# Mutating a minibinder against a putative phage replisome organizer

The target was the N-terminal region of a putative phage replisome organizer from Peptoniphilus: MINEVFLRDDFLDNDVIQRITNKYGYMYISLYLKLLILSMDNDGYLKIEDINTIDASMETINEAIEILVSENLIDVISENEYFFKQAEVVRY

The starting design was an 80-residue minibinder: MRRRRYTRLEARLVEALRNPAKYSREEIEAVIREGKEAIDRLLREAAENGDRVALKIALIYELLNFQLYLALRRREEAEQ

Predicted complex (target, then binder):
């Protein structure tokens, strides 16, 4: 089964995405998208402590998580688990 | 679909992602490396010119490149 993930045509027009890009930079948008892809393996739930596929420190990943929570892109489930809203990516 | 027109590199990324078993580890790593180089160029264009199209294309490549990396990583884990 082909499982390509594409961006919506209007991804960069989203106010939240623009705010994050302008205030914090591209790296946090890239991290958001990578974390979102990982969360899709478990219906949007992702345990941060189990991540070993992203070339970034756990400190940097936790910084991204704080930004994403503050912008309401993801929900806190527990100390180390988050739920990713999938509004910004289209899956085939 | 309102995505940008596919480039030759994007087509290679998509092909490898759809058919990862068809390609050797070295072939997949080469495509990933080319993807990283393209991302770096596009990000420089975005920063220098405020080019939102280049930024979007860079993000598309980032997504495809990461998915291909995950496919390679999972193949390696299955071998261990």
């Amino acid at each position: 089964m082909i499982n390509e993930v594409f961006l919506r045509d209007d991804f960069l027009d989203n106010d939240v995405i623009q705010r994050i890009t302008n205030k914090y930079g591209y790296m946090y948008i890239s991290l958001y998208l990578k974390l979102l892809i990982l969360s899709m393996d478990n219906d949007g739930y992702l345990k941060i402590e189990d991540i070993n596929t992203i070339d970034a420190s756990m400190e940097t990943i936790n910084e991204a998580i704080e930004i994403l929570v503050s912008e309401n892109l993801i929900d806190v489930i527990s100390e180390n688990e988050y739920f990713f809203k999938q509004a910004e990516v289209v899956r085939y | 679909m309102r995505r940008r027109r596919y480039t030759r590199l994007e087509a290679r990324l998509v092909e490898a992602l759809r058919n990862p078993a068809k390609y050797s580890r070295e072939e997949i790593e080469a495509v990933i490396r080319e993807g990283k180089e393209a991302i770096d160029r596009l990000l420089r264009e975005a920063a220098e010119n405020g080019d939102r199209v280049a930024l979007k294309i860079a993000l598309i490549y980032e997504l495809l490149n990461f998915q291909l990396y995950l496919a390679l990583r999972r193949r390696e884990e299955a071998e261990q």

## The site

The binder's third helix lay across a hydrophobic surface that included target V5, L7, F11, L12, I29, L33, I37 and L38, and formed salt bridges with target K34 and D41. Binder helix 1 reached target E4, while helix 2 met target Y26.

All structures and mutation effects described here were inferred from computer predictions of the complex, not measured.

## L59→M and E62→F

This pair was evaluated for its predicted effect on binding, and the call was strongly unfavorable. Binder L59 had rested against target F11, I29 and L33, while binder E62 had formed a salt bridge with target K34. The mutant could not be placed reliably, leaving its contacts unknown. Losing the charge pair may have hurt, but neither mutation was isolated. Both were discarded.

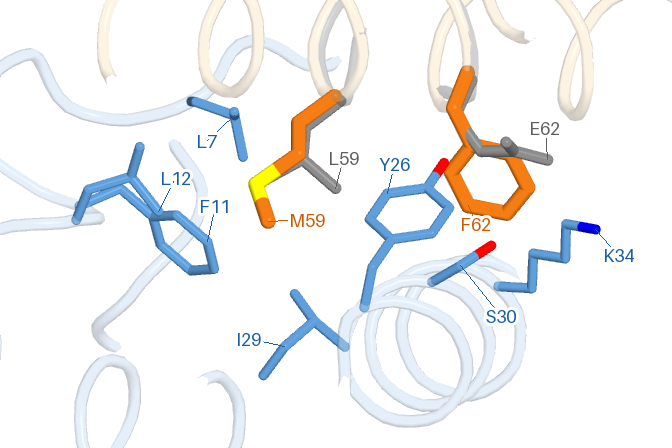
L59→M and E62→F overlaid on the earlier pose, with old side chains gray, new ones orange and target residues, including F11, I29 and K34, blue. Only one of the repeated predictions is pictured each time, with dashes for its possible hydrogen bonds; the text follows the consensus of the predictions, so the two can differ.

## L43→F and A47→R

For predicted binding, these helix 2 mutations were beneficial. Binder F43 kept the leucine's contact with target Y26, and binder R47 grazed that tyrosine, where alanine had made no stable contact. A second aromatic ring and a longer neighbor may have covered it better, although binder R73 lost one hydrogen bond to target N52. Both mutations were carried forward.

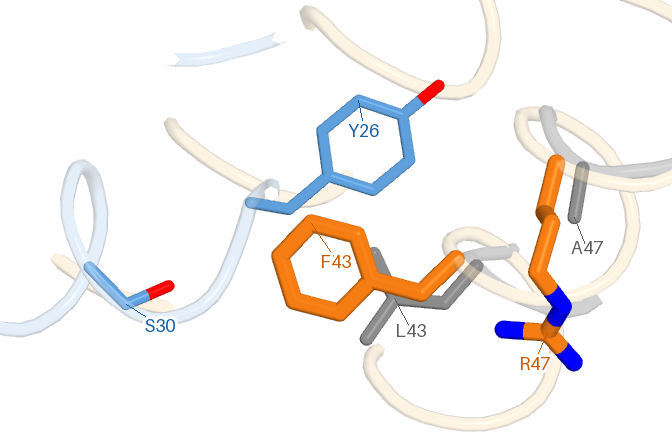
L43→F and A47→R beside target Y26 and S30.

## R47→N and R74→H

Following these mutations, the modelled complex showed impaired binding relative to the best design so far. Binder R47 had brushed target Y26, and binder R74 had paired with target D41. Neither shorter replacement held a contact. Histidine is usually uncharged, so the missing salt bridge was a plausible contributor. Both arginines stayed.

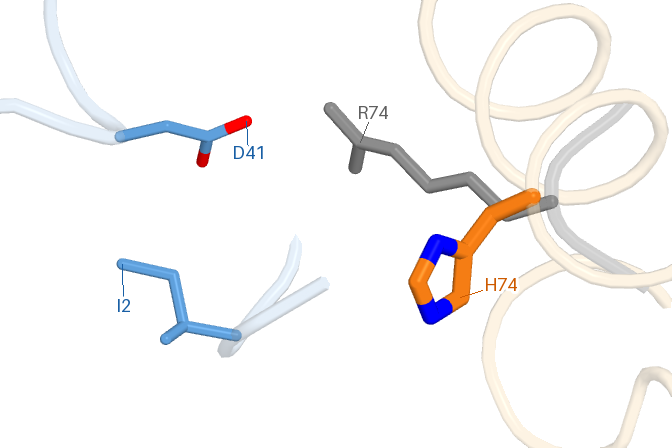
R74→H with target I2 and D41.

## V31→I

The predicted effect of V31→I was judged neutral. Neither valine nor the slightly larger isoleucine made a lasting target contact from this helix 2 position, which probably explained the similar result. Valine was retained.

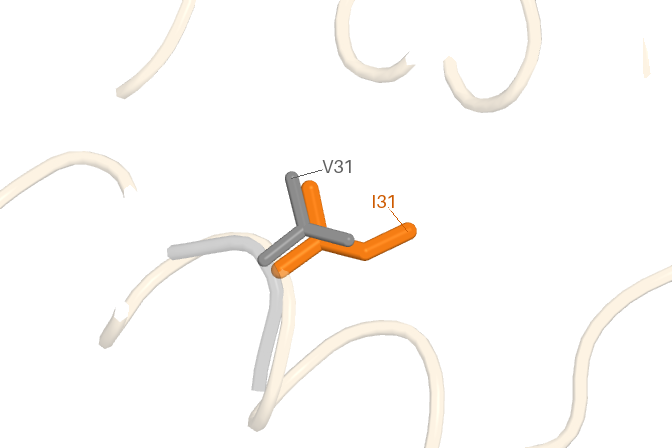
V31→I, with no target residue near enough to draw.

## Q67→M

For modelled binding, Q67→M was very harmful. The helix 3 glutamine had hydrogen-bonded to the backbone of target V5 while touching target V5 and I37. Methionine additionally reached target I2, N3 and E4, but lacked the amide for that bond, and helix 1 lost contacts with target F6 and E4. Touching more residues apparently could not replace a well-placed polar interaction. Glutamine stayed.

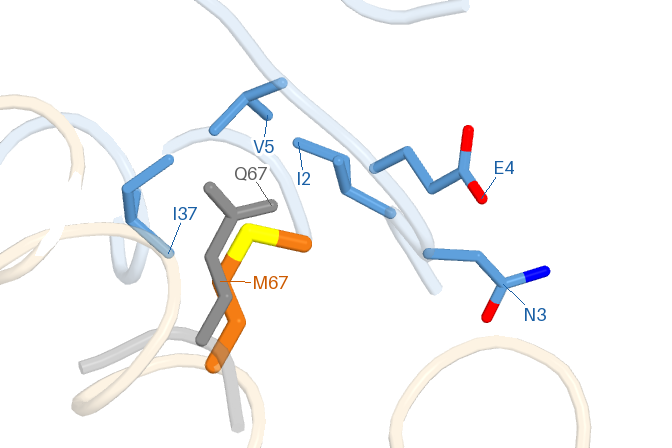
Q67→M among target I2, N3, E4, V5 and I37.

## Q67→L and Y69→F

With these mutations, the complex showed greatly impaired predicted binding. Binder L67 touched target I2 and V5 without the backbone hydrogen bond, and helix 1 again lost contacts. Binder F69 only skimmed target T53, against which the tyrosine had rested. The result was consistent with a need for the amide at position 67, though Y69→F could have contributed. Neither was kept.

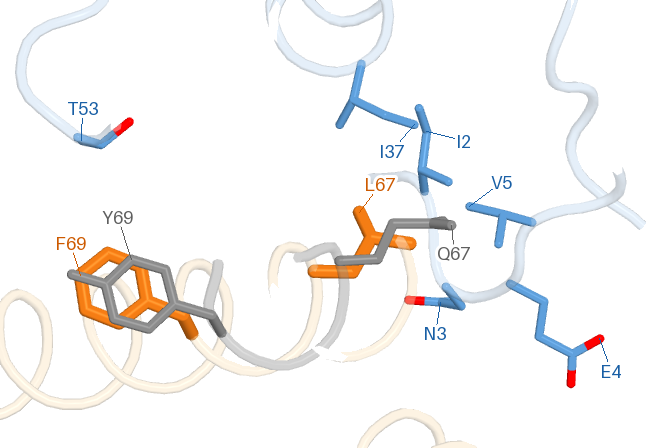
Q67→L and Y69→F near target I2, V5, I37 and T53.

## R47→I and F66→M

The computed verdict on this pair was strongly unfavorable. Binder I47 settled against target Y26, but helix 3 lost coverage. Its F66 had spanned target K34, I37, L38, T53 and I54, whereas methionine reached only I37 and L38. Binder Y69 and L70 also lost target T53, suggesting that the broad ring helped seat this end of the helix. The pair was dropped.

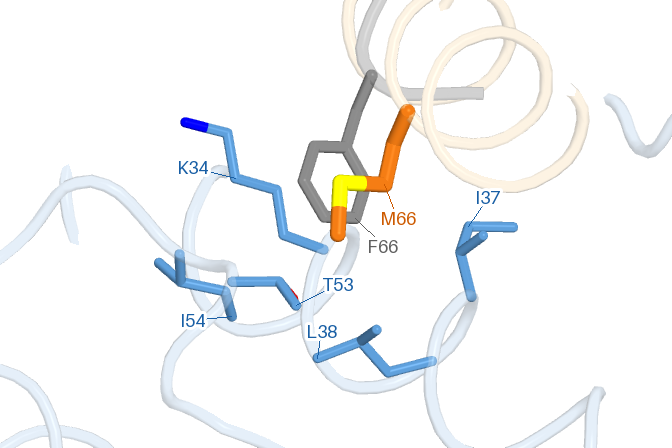
F66→M with target K34, I37, L38, T53 and I54.

## L59→F

L59→F was beneficial for predicted binding. On helix 3, phenylalanine preserved the leucine's contacts with target F11, I29 and L33 and added target L12 and Y26. The larger ring probably filled this hydrophobic, partly aromatic patch more completely. This mutant became the best design so far.

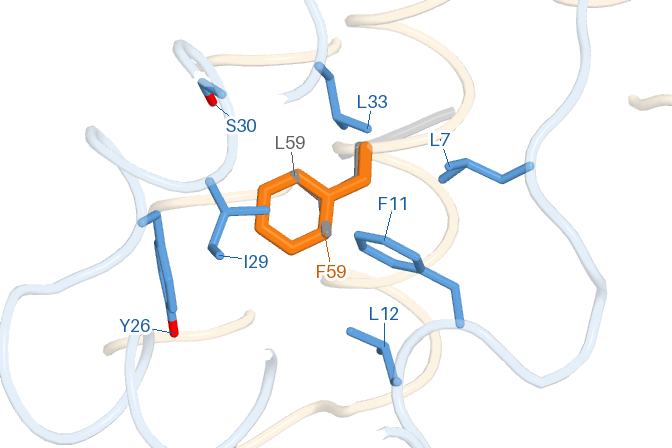
L59→F among target F11, L12, Y26, I29 and L33.

## F66→L

After F66→L, modelled binding was much weaker. Leucine retained target K34 and I37 but lost target L38, T53 and I54. Gains elsewhere, including a hydrogen bond from binder R47 to target Y26, did not compensate. This single mutation suggested that hydrophobicity was insufficient here without the ring's reach, echoing the methionine mutant. Phenylalanine stayed.

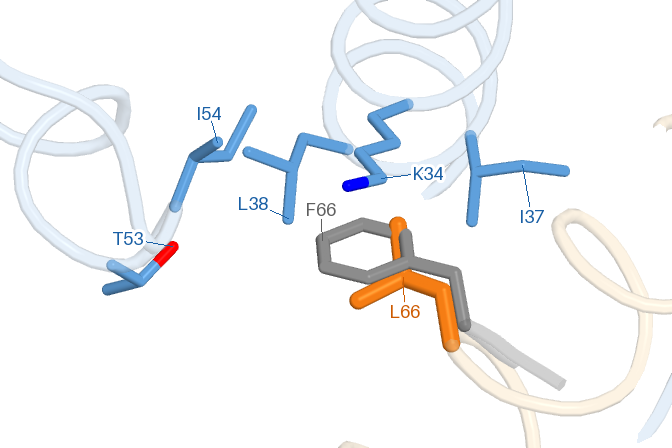
F66→L beside target K34, I37, L38, T53 and I54.

## R33→E and K56→F

When this pair was evaluated, the prediction was highly unfavorable. Binder R33, on helix 2, had no stable target contact. Binder K56, on helix 3, had lain against target D9 and L12 and hydrogen-bonded to the D9 backbone. The mutant had no dependable placement, so contacts could not distinguish the charge reversal from the bulky ring as the cause. Both were rejected.

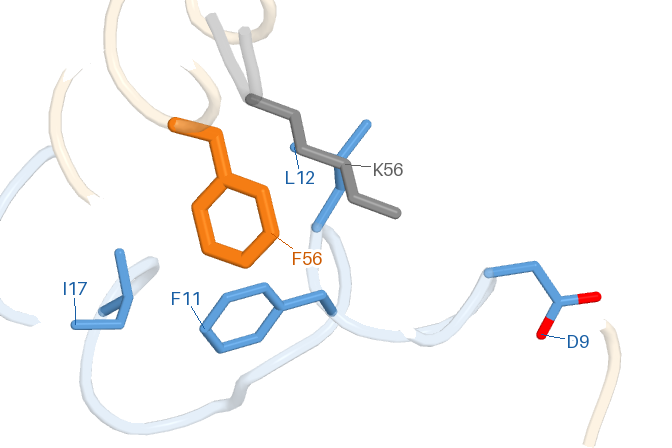
K56→F with target D9, F11, L12 and I17.

## R47→A and K56→A

For predicted binding, these two alanines were very harmful. Binder A47 lost the light touch on target Y26, and binder A56 scarcely reached target D9 and L12. The binder shifted, losing further contacts with target F6, Y26 and the L12 backbone. One or both long side chains may have helped hold its orientation, and both were retained.

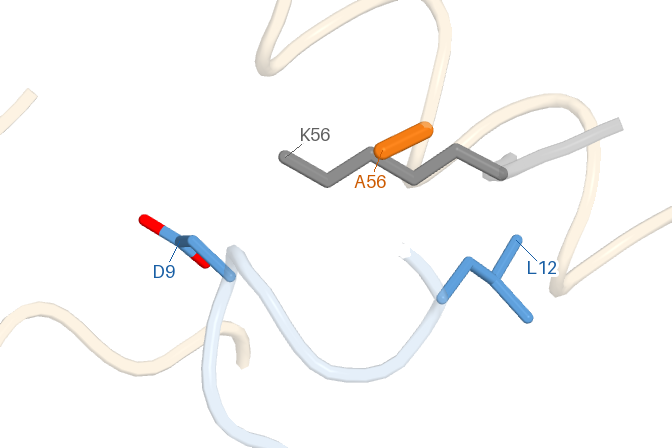
K56→A next to target D9 and L12.

## G35→A and I60→T

Following these mutations, the complex showed improved predicted binding. The contacts did not readily explain why. Position 35 made no steady target contact before or after, and binder T60 touched target L7 less than isoleucine had. Binder K56 picked up target L7 but lost its hydrogen bond to target D9. Alanine favors helices more than glycine and might have steadied helix 2, but it was not tested alone. Both mutations were carried forward.

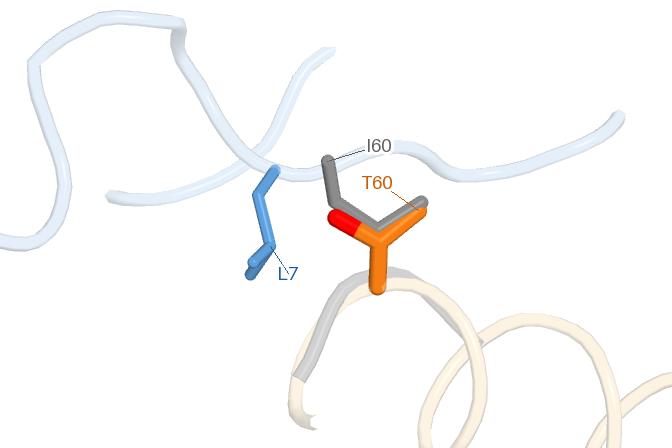
I60→T beside target L7.

## Y69→P

The call on Y69→P was strongly unfavorable for modelled binding. Proline lost the tyrosine's contact with target T53, and binder R73, one turn along, lost its hydrogen bond to the target N52 backbone. Proline cannot donate a helical backbone hydrogen bond, so it may have distorted helix 3. Tyrosine stayed.

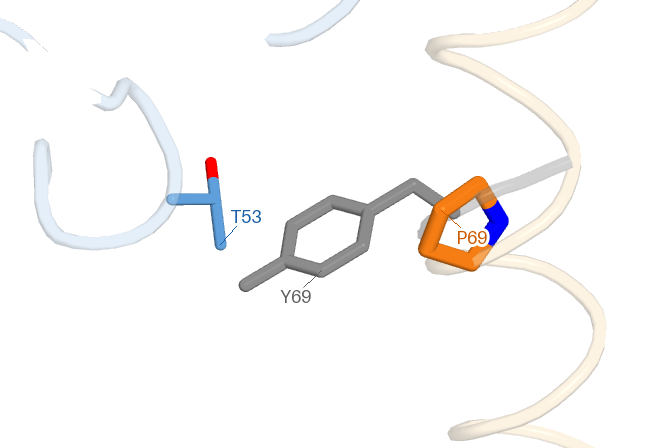
Y69→P beside target T53.

## K56→F and L63→V

Together, these mutations were very detrimental to predicted binding. Binder F56 touched target R8, D9, F11 and L12, where lysine had met L7 and L12. Binder V63, in the middle of helix 3, kept target V5, L7, L33 and I37 but lost F6. Binder F66 also lost target T53 and I54, hinting that the altered shapes disturbed packing farther along the helix. Neither was adopted.

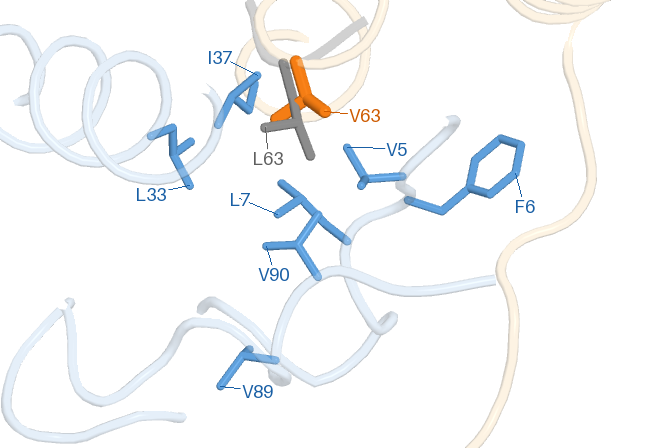
L63→V among target V5, F6, L7, L33 and I37.

## F59→H and R73→L

After this pair was introduced, predicted binding fell sharply, and the binder's position was uncertain. Histidine put a more polar ring where binder F59 had met a hydrophobic patch. Leucine's side chain could not reproduce the hydrogen bond from binder R73 to the target N52 backbone. Either could have been costly, and both were discarded.

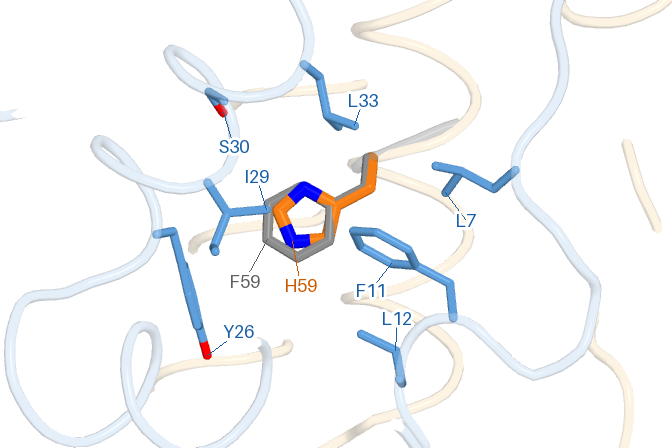
F59→H overlaid on the earlier pose, near target F11, L12, Y26, I29 and L33.

## E10→I and E62→D

The prediction for these mutations was strongly unfavorable. Position 10, on helix 1, only grazed target F6 with either residue. Binder D62 kept a hydrogen bond to target S30, but lost the glutamate's packing there and its salt bridge with target K34. Aspartate has the same charge on a shorter chain, so reach may have mattered. Both glutamates stayed.

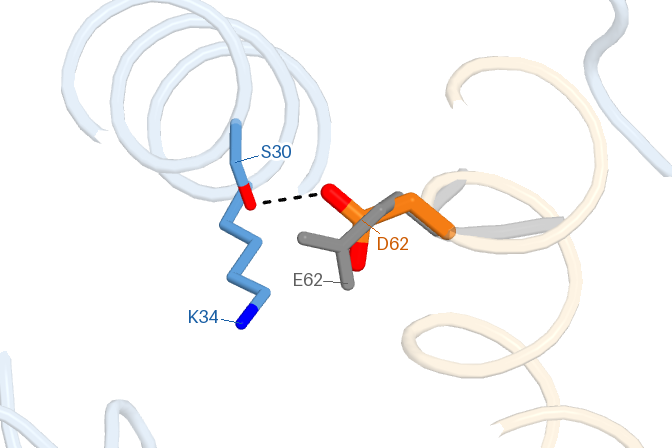
E62→D with target S30 and K34.

## F43→M

For predicted binding, F43→M was essentially inconsequential. Methionine lay against target Y26 as phenylalanine had, although the backbone of binder R47 lost a hydrogen bond to that tyrosine. An aromatic ring therefore seemed unnecessary at position 43, a reason not to credit ring pairing for the earlier helix 2 gain. Phenylalanine was kept.

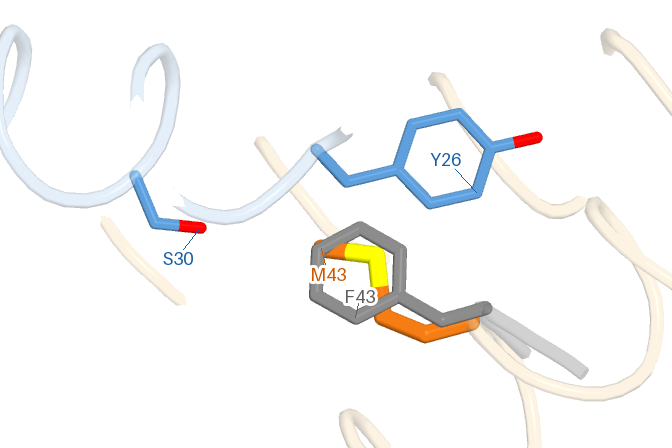
F43→M beside target Y26 and S30.

## L55→I and E62→Q

Following these mutations, modelled binding was severely impaired, and no reliable arrangement of the complex emerged. Binder L55, on helix 3, had touched target L12 and Y26, and isoleucine branches closer to the backbone. Glutamine preserved the length of binder E62 but removed the charge that paired with target K34. Either shape or charge could have been responsible, and neither mutation was kept.

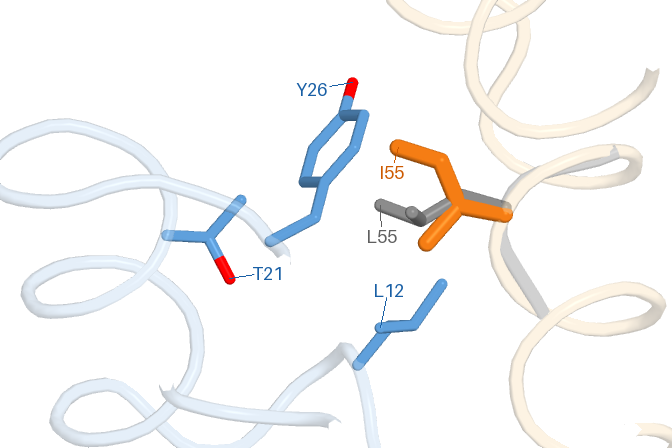
L55→I overlaid on the earlier pose, with target L12, T21 and Y26.

## The best design and what the target favors

The best design overall carried G35→A, L43→F, A47→R, L59→F and I60→T. It was predicted to bind far better than the start, with a confidently modelled interface.

Its sequence was: MRRRRYTRLEARLVEALRNPAKYSREEIEAVIREAKEAIDRLFREARENGDRVALKIAFTYELLNFQLYLALRRREEAEQ

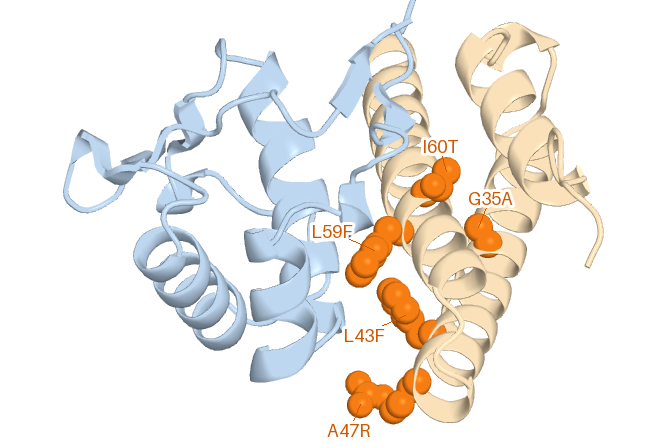
The whole final complex, with the target pale blue, the binder pale orange and side chains that differ from the start as orange spheres.

The predictions favored a binder whose third helix presented broad hydrophobic side chains to the target. Phenylalanine outperformed leucine at both binder positions 59 and 66, reaching more of the surface each time. Binder L55, L63 and L70 completed this face. On helix 2, either phenylalanine or methionine at position 43 suited target Y26, with arginine nearby at 47.

Around that core, the predictions favored precisely placed polar groups, most clearly binder Q67 against the target V5 backbone. They also pointed to glutamate at 62 for target K34, lysine at 56 along target L7 and L12, and arginines at 73 and 74 for target N52 and D41. Those preferences, like the ones at binder positions 35, 47 and 60, rested only on paired mutations.

The predictions argued against shrinking binder F66, making position 67 hydrophobic or putting proline at 69, and more tentatively against shortening or neutralizing the binder's salt-bridging side chains.